# Side-chain swaps in a minibinder against Plasmodium Skp1

The target is the putative suppressor of kinetochore protein 1 (Skp1) from Plasmodium.

Target sequence: MKNDKIKLVSFEGDEFIVDKNTASMSTVIMNILEVMTAEEDTIPLPNIKTPILKKIIEYMEYHINNPADEIPKPLITSNLQDVVSSWDFDFVNTDKETLYELIEASNYLDIKPLLDLTCGKIASMMKDKTTEEIRAEFDIVNDFTREEEKQIREENRWCGDI

Starting binder: RRRRRLLRRYFRIAARFAFRWYRRHGRRREDDEERERDEEQLRVVIAFAHFLFKRIFESASSDFRAVLSFARLLTIMSRILSFLFGPR

The two are predicted to dock like this:
């Protein structure tokens, strides 16, 4: 194996050979590489399932030579397509379960532009919508009682300007 | 169960985090209708955080891993909040 390659191993044990420079887009992987010996060629990623690891590698391989544009904060539109590249839009235009797993994995691996892209997608879906619309959109069950919601609102009003 | 109680406690902390983040970093609003819309959106973020943490928390093998997962949640929340409420 060339010194410029590293093996990433998914939750399922599937192996992926990736350039070290590309993989170093993850600050976590970069820090691990800095302390690995010459005999070590493998980084296990036991919290990341194979389909998600494939998508993460796809993201890193595309963007290593094409840095992602910053997404405006705050979002000026609910239409993410207007503020990201078509590649990035298509990348996060996926089912919600995949999107949640990408958020978790990009945060775990500290891939800042991917975390921003996935969080920006979530924020774009929330923008200008009511709580009821979002609960329906994301299939979110409200586990709090009406009284628990009142208590949380009162605690935060009592503690601050809102 | 002990883990249900812990989950609810972390949700209270997450709600407090969202409102404090908004107060500290959010755009200033002078119009009452705009502040009400922002409060509604804060409740949306909190509901989403509850959902996301619950799915992560249920897979955690220990209370220690649950705490680490909550720290990750706060990072995710701050990114979403900045896209919704950050100053230009």

All structures and changes in binding described here are computational predictions, not measurements.

## V45T, F48L and S59R

This mutant is predicted to be deleterious relative to the starting design. Binder Phe48 sits on helix 2 among target Tyr100, Ile122, Met126 and Phe138. Leucine reaches target Ile140 but loses Tyr100 and Ile122, suggesting that it underfills this hydrophobic pocket. Thr45 settles against target Met126 and Arg59 pairs with target Glu97, apparently without compensating.

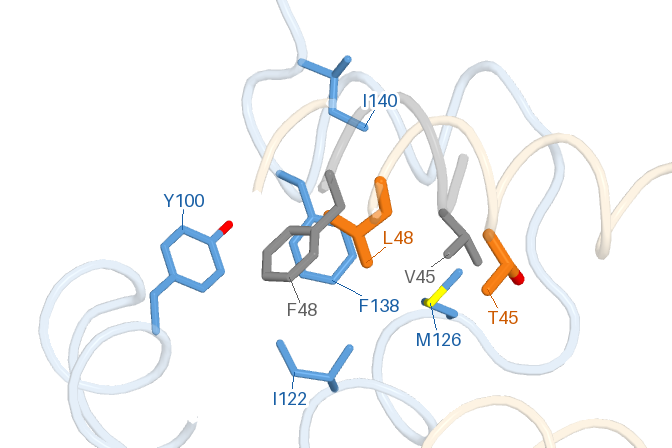
F48L and V45T near target Tyr100, Ile122, Met126 and Phe138, with old side chains gray, new ones orange and target residues blue. Each close-up shows one of several predicted models, with close polar atoms joined by dashes; only those that persist from model to model count as bonds in the text.

## R8Q, F11A and F19V

These helix 1 swaps are predicted to be neutral, so the starting design remains the current lead. Gln8 trades a salt bridge with target Glu148 for a hydrogen bond, while binder Arg4 takes over the charge pairing. Ala11 still meets target Phe144, and Val19 adds target Trp158 and Cys159 to its Asn156 contact.

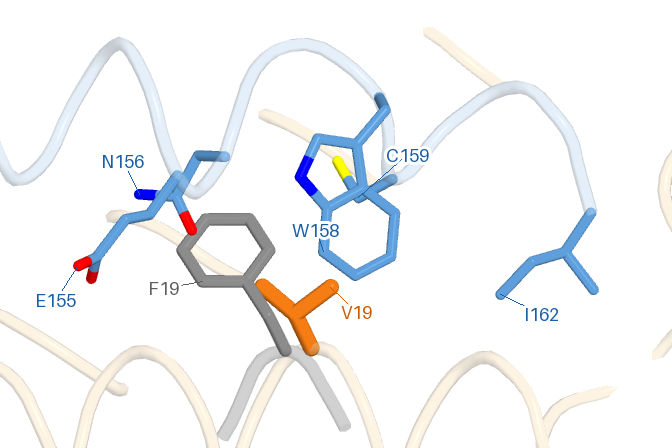
F19V beside target Asn156, Trp158 and Cys159.

## Y22L, L84A and R88L

Together, these swaps are predicted to be damaging. Binder Leu84, on helix 3, rests against target Ala123 and Lys127, whereas alanine only grazes the surface, a plausible source of the loss. Leu22 gains target Trp158, and position 88 gives up a marginal contact.

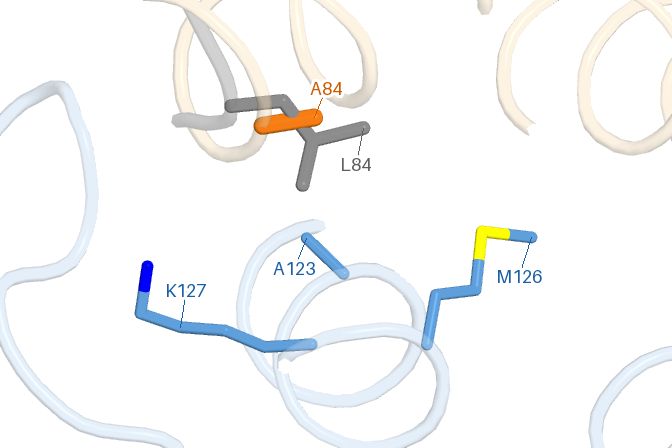
L84A with target Ala123, Met126 and Lys127.

## R16V, F85R and R88P

The predicted effect is deleterious. Val16 gains contact with target Asn156, Arg85 skims target Pro74 as phenylalanine did, and Pro88 stays clear. Binder Arg8 and Gln41 lose hydrogen bonds to the target backbone, but the contacts offer no clear explanation.

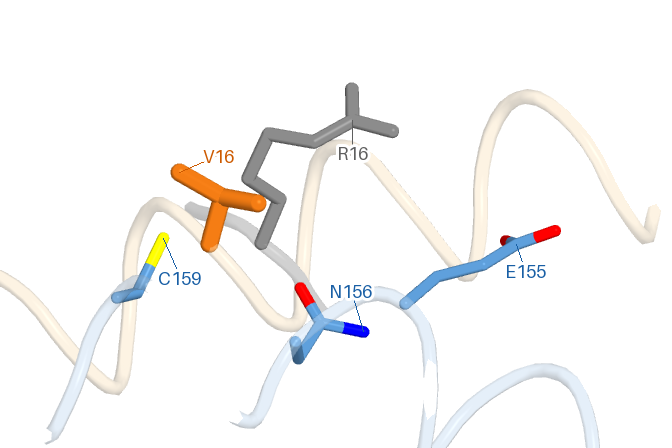
R16V near target Glu155, Asn156 and Cys159.

## F19M, V44Q and G86I

This combination is predicted to be tolerated, leaving the current lead unchanged. Binder Val44, on helix 2, touches target Met126, Thr130, Thr131 and Ile134. Glutamine keeps Ile134 and adds a hydrogen bond to the backbone of target Lys129, which may offset the lost packing. Met19 shifts from target Asn156 to Cys159, and position 86 stays peripheral.

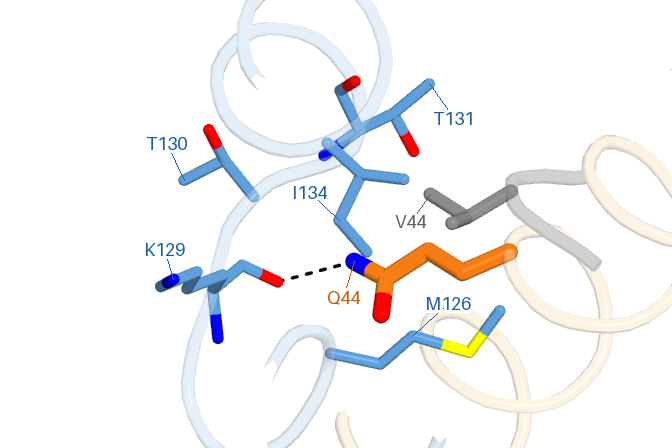
V44Q among target Met126, Lys129, Thr130, Thr131 and Ile134.

## F11Y, E40V and R55A

The mutant is predicted to be damaging. Valine cannot make binder Glu40's hydrogen bonds to target Thr131. On the same helix, Ala55 forfeits salt bridges with target Glu97 and Glu104 and contact with Tyr100. Either loss could outweigh Tyr11's new contact with target Ile152.

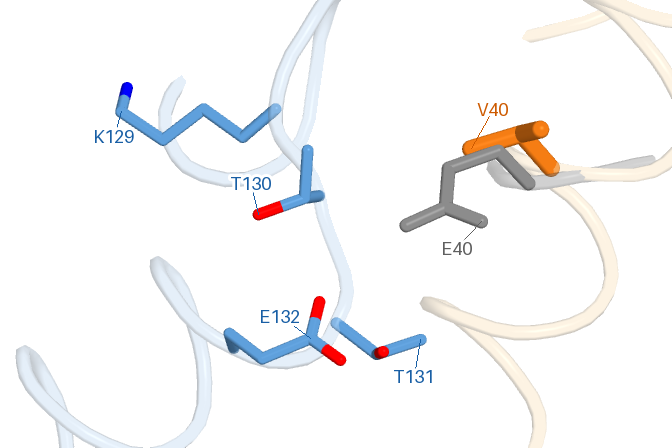
E40V near target Lys129, Thr130 and Thr131.

## R43E, A47E and F51L

These helix 2 swaps are predicted to be beneficial, and the mutant becomes the current lead. Binder Arg43 faced the like charge of target Arg153, with which Glu43 now forms a salt bridge. Glu47 pairs with target Arg135 and lies against Ile140, where alanine made little contact. Leu51 keeps target Tyr100 but releases Ile140. Better charge matching is a likely explanation, although both glutamates also approach target Glu149 and no swap is tested alone.

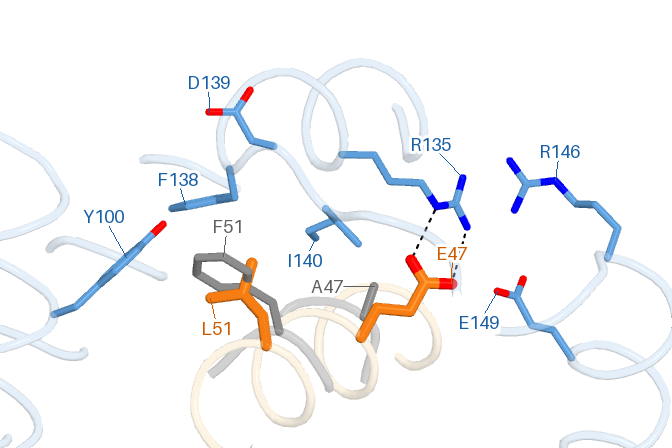
F51L and A47E with target Tyr100, Arg135, Ile140 and Glu149.

## A15G, V44A and R55L

Against the new lead, this mutant is predicted to be deleterious. Leu55 preserves contact with target Tyr100 but cannot pair with Glu97 or Glu104, suggesting that packing alone is insufficient here. Ala44 also loses target Thr131, and Gly15 may destabilize helix 1.

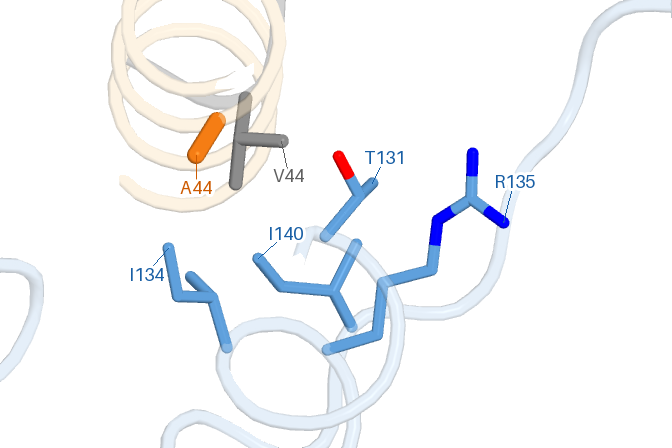
V44A beside target Thr131 and Ile134.

## V44T, E47Y and R55K

A damaging effect is predicted for this set. Thr44 retains valine's contacts. Tyr47 hydrogen-bonds to target Glu149 but abandons the Arg135 salt bridge. Lys55 pairs with target Glu97 and misses Glu104, which arginine's broader charged group also reaches. The lost charge pairs may account for the result.

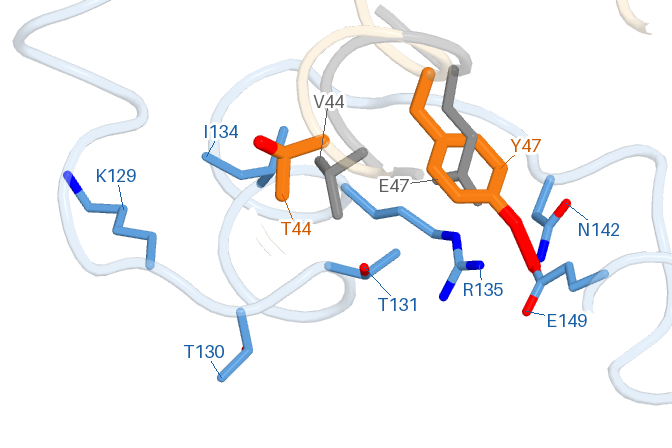
E47Y and V44T near target Thr131, Ile134, Arg135 and Glu149.

## F48V, I80W and L84Y

These swaps are predicted to be strongly deleterious. Val48 retains only target Phe138 from the pocket that phenylalanine filled. Trp80 meets target Cys119 and Ile122 as isoleucine did, while Tyr84 keeps Met126 but loses Ala123 and Lys127. Shrinking one core side chain while enlarging two others probably spoils the fit.

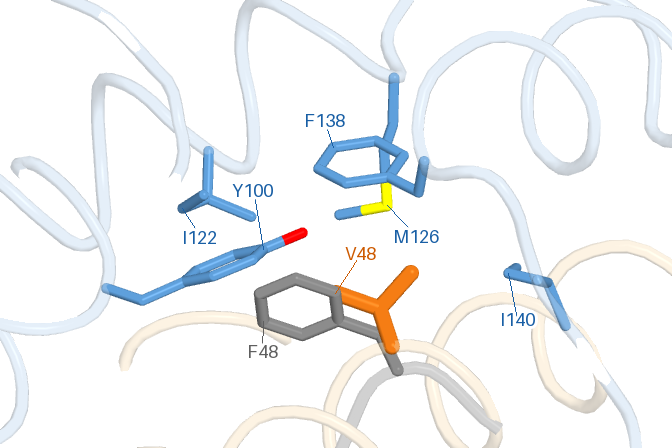
F48V within the pocket of target Tyr100, Ile122, Met126 and Phe138.

## E36R, V45T and S82A

The prediction for this mutant is neutral, and it is not kept. Position 36 loses a faint contact with target Arg153, while positions 45 and 82 remain at the fringe, near target Met126 and Lys73 respectively. Tolerance of V45T here suggests that it did not drive the first mutant's decline.

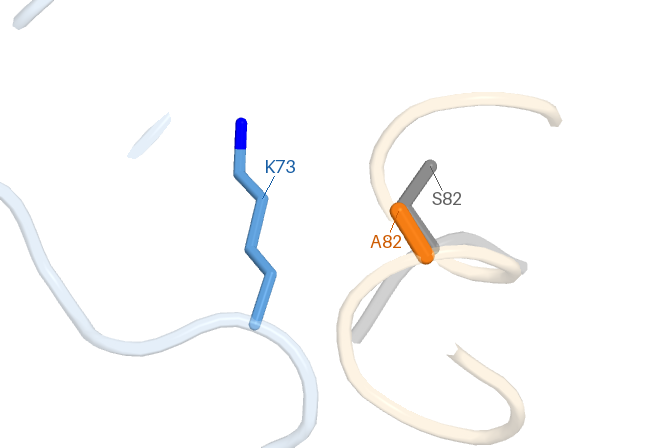
S82A next to target Lys73.

## R4D, K54R and P87A

All three swaps together are predicted to be tolerated, and the current lead stands. Arg54, on helix 2, preserves lysine's salt bridge with target Asp143, so either cation seems to serve. Position 4 has no lasting contact before or after, and position 87 only brushes the target.

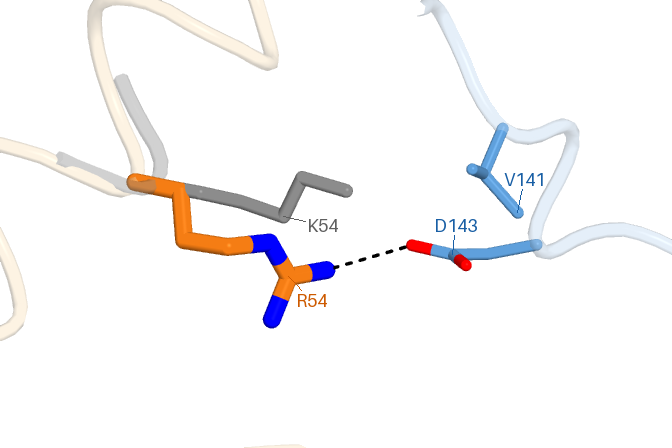
K54R with target Val141 and Asp143.

## K54R, R72L and I76K

This mutant is predicted to be severely damaging. K54R was tolerated before and again pairs with target Asp143, which points to the helix 3 swaps. Leu72 loses contact with target Tyr108 and the hydrogen bond from the binder backbone to Asn107. Lys76 still lies against target Ile103 and Asn107, but brings a charge to a site that probably prefers isoleucine's nonpolar surface.

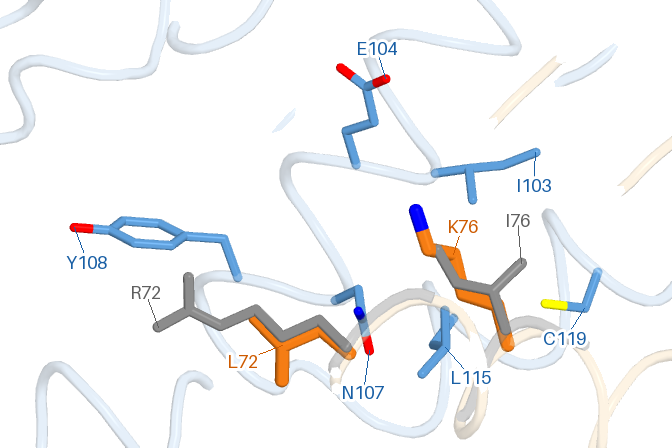
I76K and R72L near target Ile103, Asn107 and Tyr108.

## V44R, L51F and I76N

The predicted effect is strongly deleterious. Arg44 hydrogen-bonds to target Thr131 but approaches the positive charge of Arg135. Asn76 hydrogen-bonds to target Asn107, yet puts a polar group against Ile103. Phe51 restores the starting residue and keeps target Tyr100. Repulsion and poorer hydrophobic packing could both outweigh the new bonds.

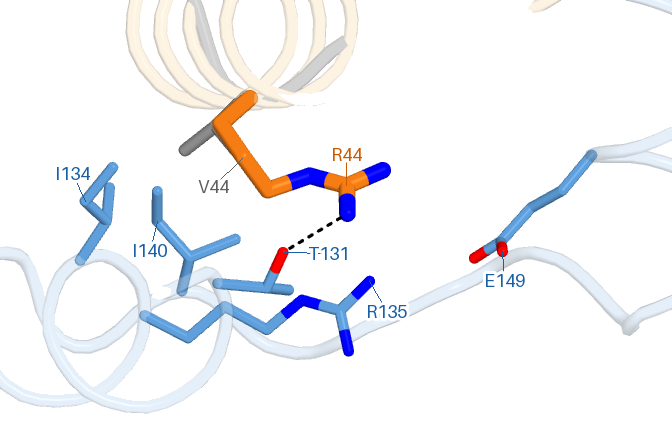
V44R beside target Thr131, Ile134 and Arg135.

## R35Y, E39R and F48K

This combination is predicted to be highly damaging, and the binder shifts on the target. Lys48 leaves target Tyr100, Ile122 and Phe138 and hydrogen-bonds to the Lys129 backbone, as might be expected of a charge avoiding a hydrophobic pocket. Arg39 also loses glutamate's salt bridge with target Arg157, while Tyr35 gains a hydrogen bond to the backbone of target Gly160.

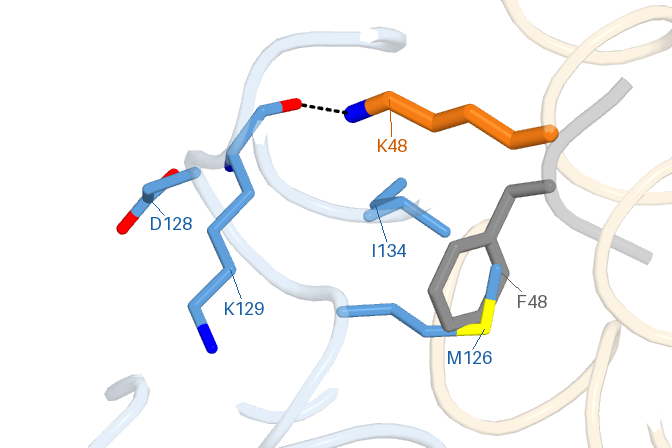
F48K with target Met126, Lys129 and Ile134, the old binder laid onto the new pose.

## I13E, F19R and Q41L

These swaps are predicted to be advantageous, making this mutant the current lead. Position 13 stays away from the target, Arg19 largely gives up phenylalanine's contacts with target Arg153 and Asn156, and Leu41 loses a hydrogen bond to the target Lys129 backbone. Elsewhere, binder Arg4 engages target Asp143 and Glu148 and binder Arg8 reaches Ile152, although the Glu43 salt bridge disappears. Helix 1 may sit better, but the swapped residues' own contacts do not explain the gain.

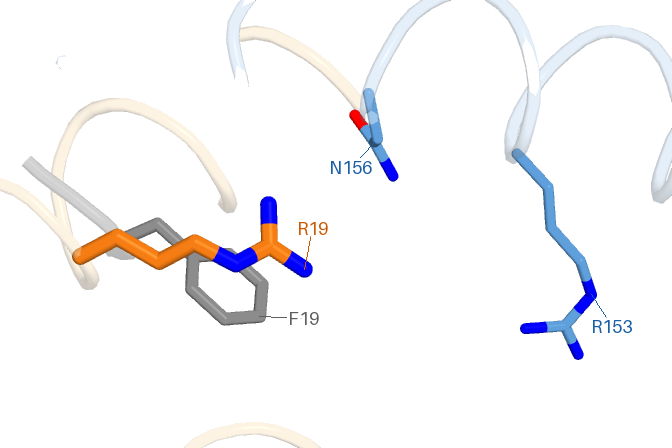
F19R near target Arg153 and Asn156.

## The final design and what the target favors

The best design carries I13E, F19R, Q41L, R43E, A47E and F51L. It is predicted to bind better than the starting design, with a confidently modelled interface.

Final binder: RRRRRLLRRYFREAARFARRWYRRHGRRREDDEERERDEELLEVVIEFAHLLFKRIFESASSDFRAVLSFARLLTIMSRILSFLFGPR

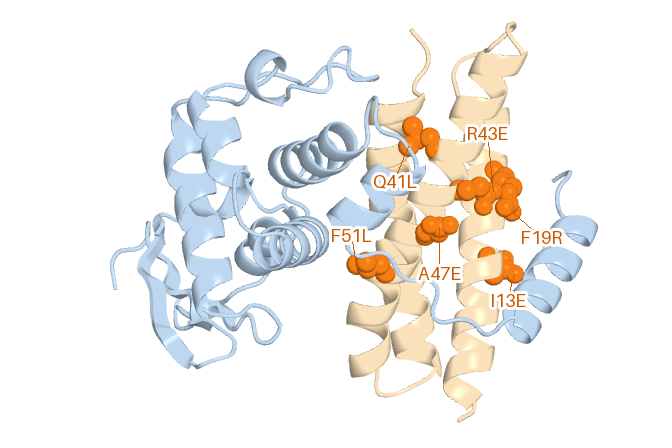
The final complex, with the target pale blue, the binder pale orange and side chains that differ from the start as orange spheres.

Because swaps always come in groups, preferences at single positions are inferences. The predictions favor a hydrophobic core with binder Phe48 in the pocket of target Tyr100, Ile122, Met126 and Phe138, binder Ile76 against target Ile103, and binder Leu84 against target Ala123 and Met126. Binder Ile80 and Arg72 are also worth keeping. Binder Phe83 makes extensive contact with the target's Ile71 to Leu75 loop and a nearby helix, though it is never varied.

Around this core, the predictions favor matched charges: binder Arg55 between target Glu97 and Glu104, binder Glu47 at target Arg135, and lysine or arginine at binder position 54 opposite target Asp143. Arginines on helix 1 meet target Glu148 and Glu155, but this helix appears more permissive, especially at position 19.

The predictions disfavor smaller or charged side chains at binder position 48, polar ones at 76, alanine or tyrosine at 84, any tested replacement of Arg55, and a positive charge at 44 beside target Arg135.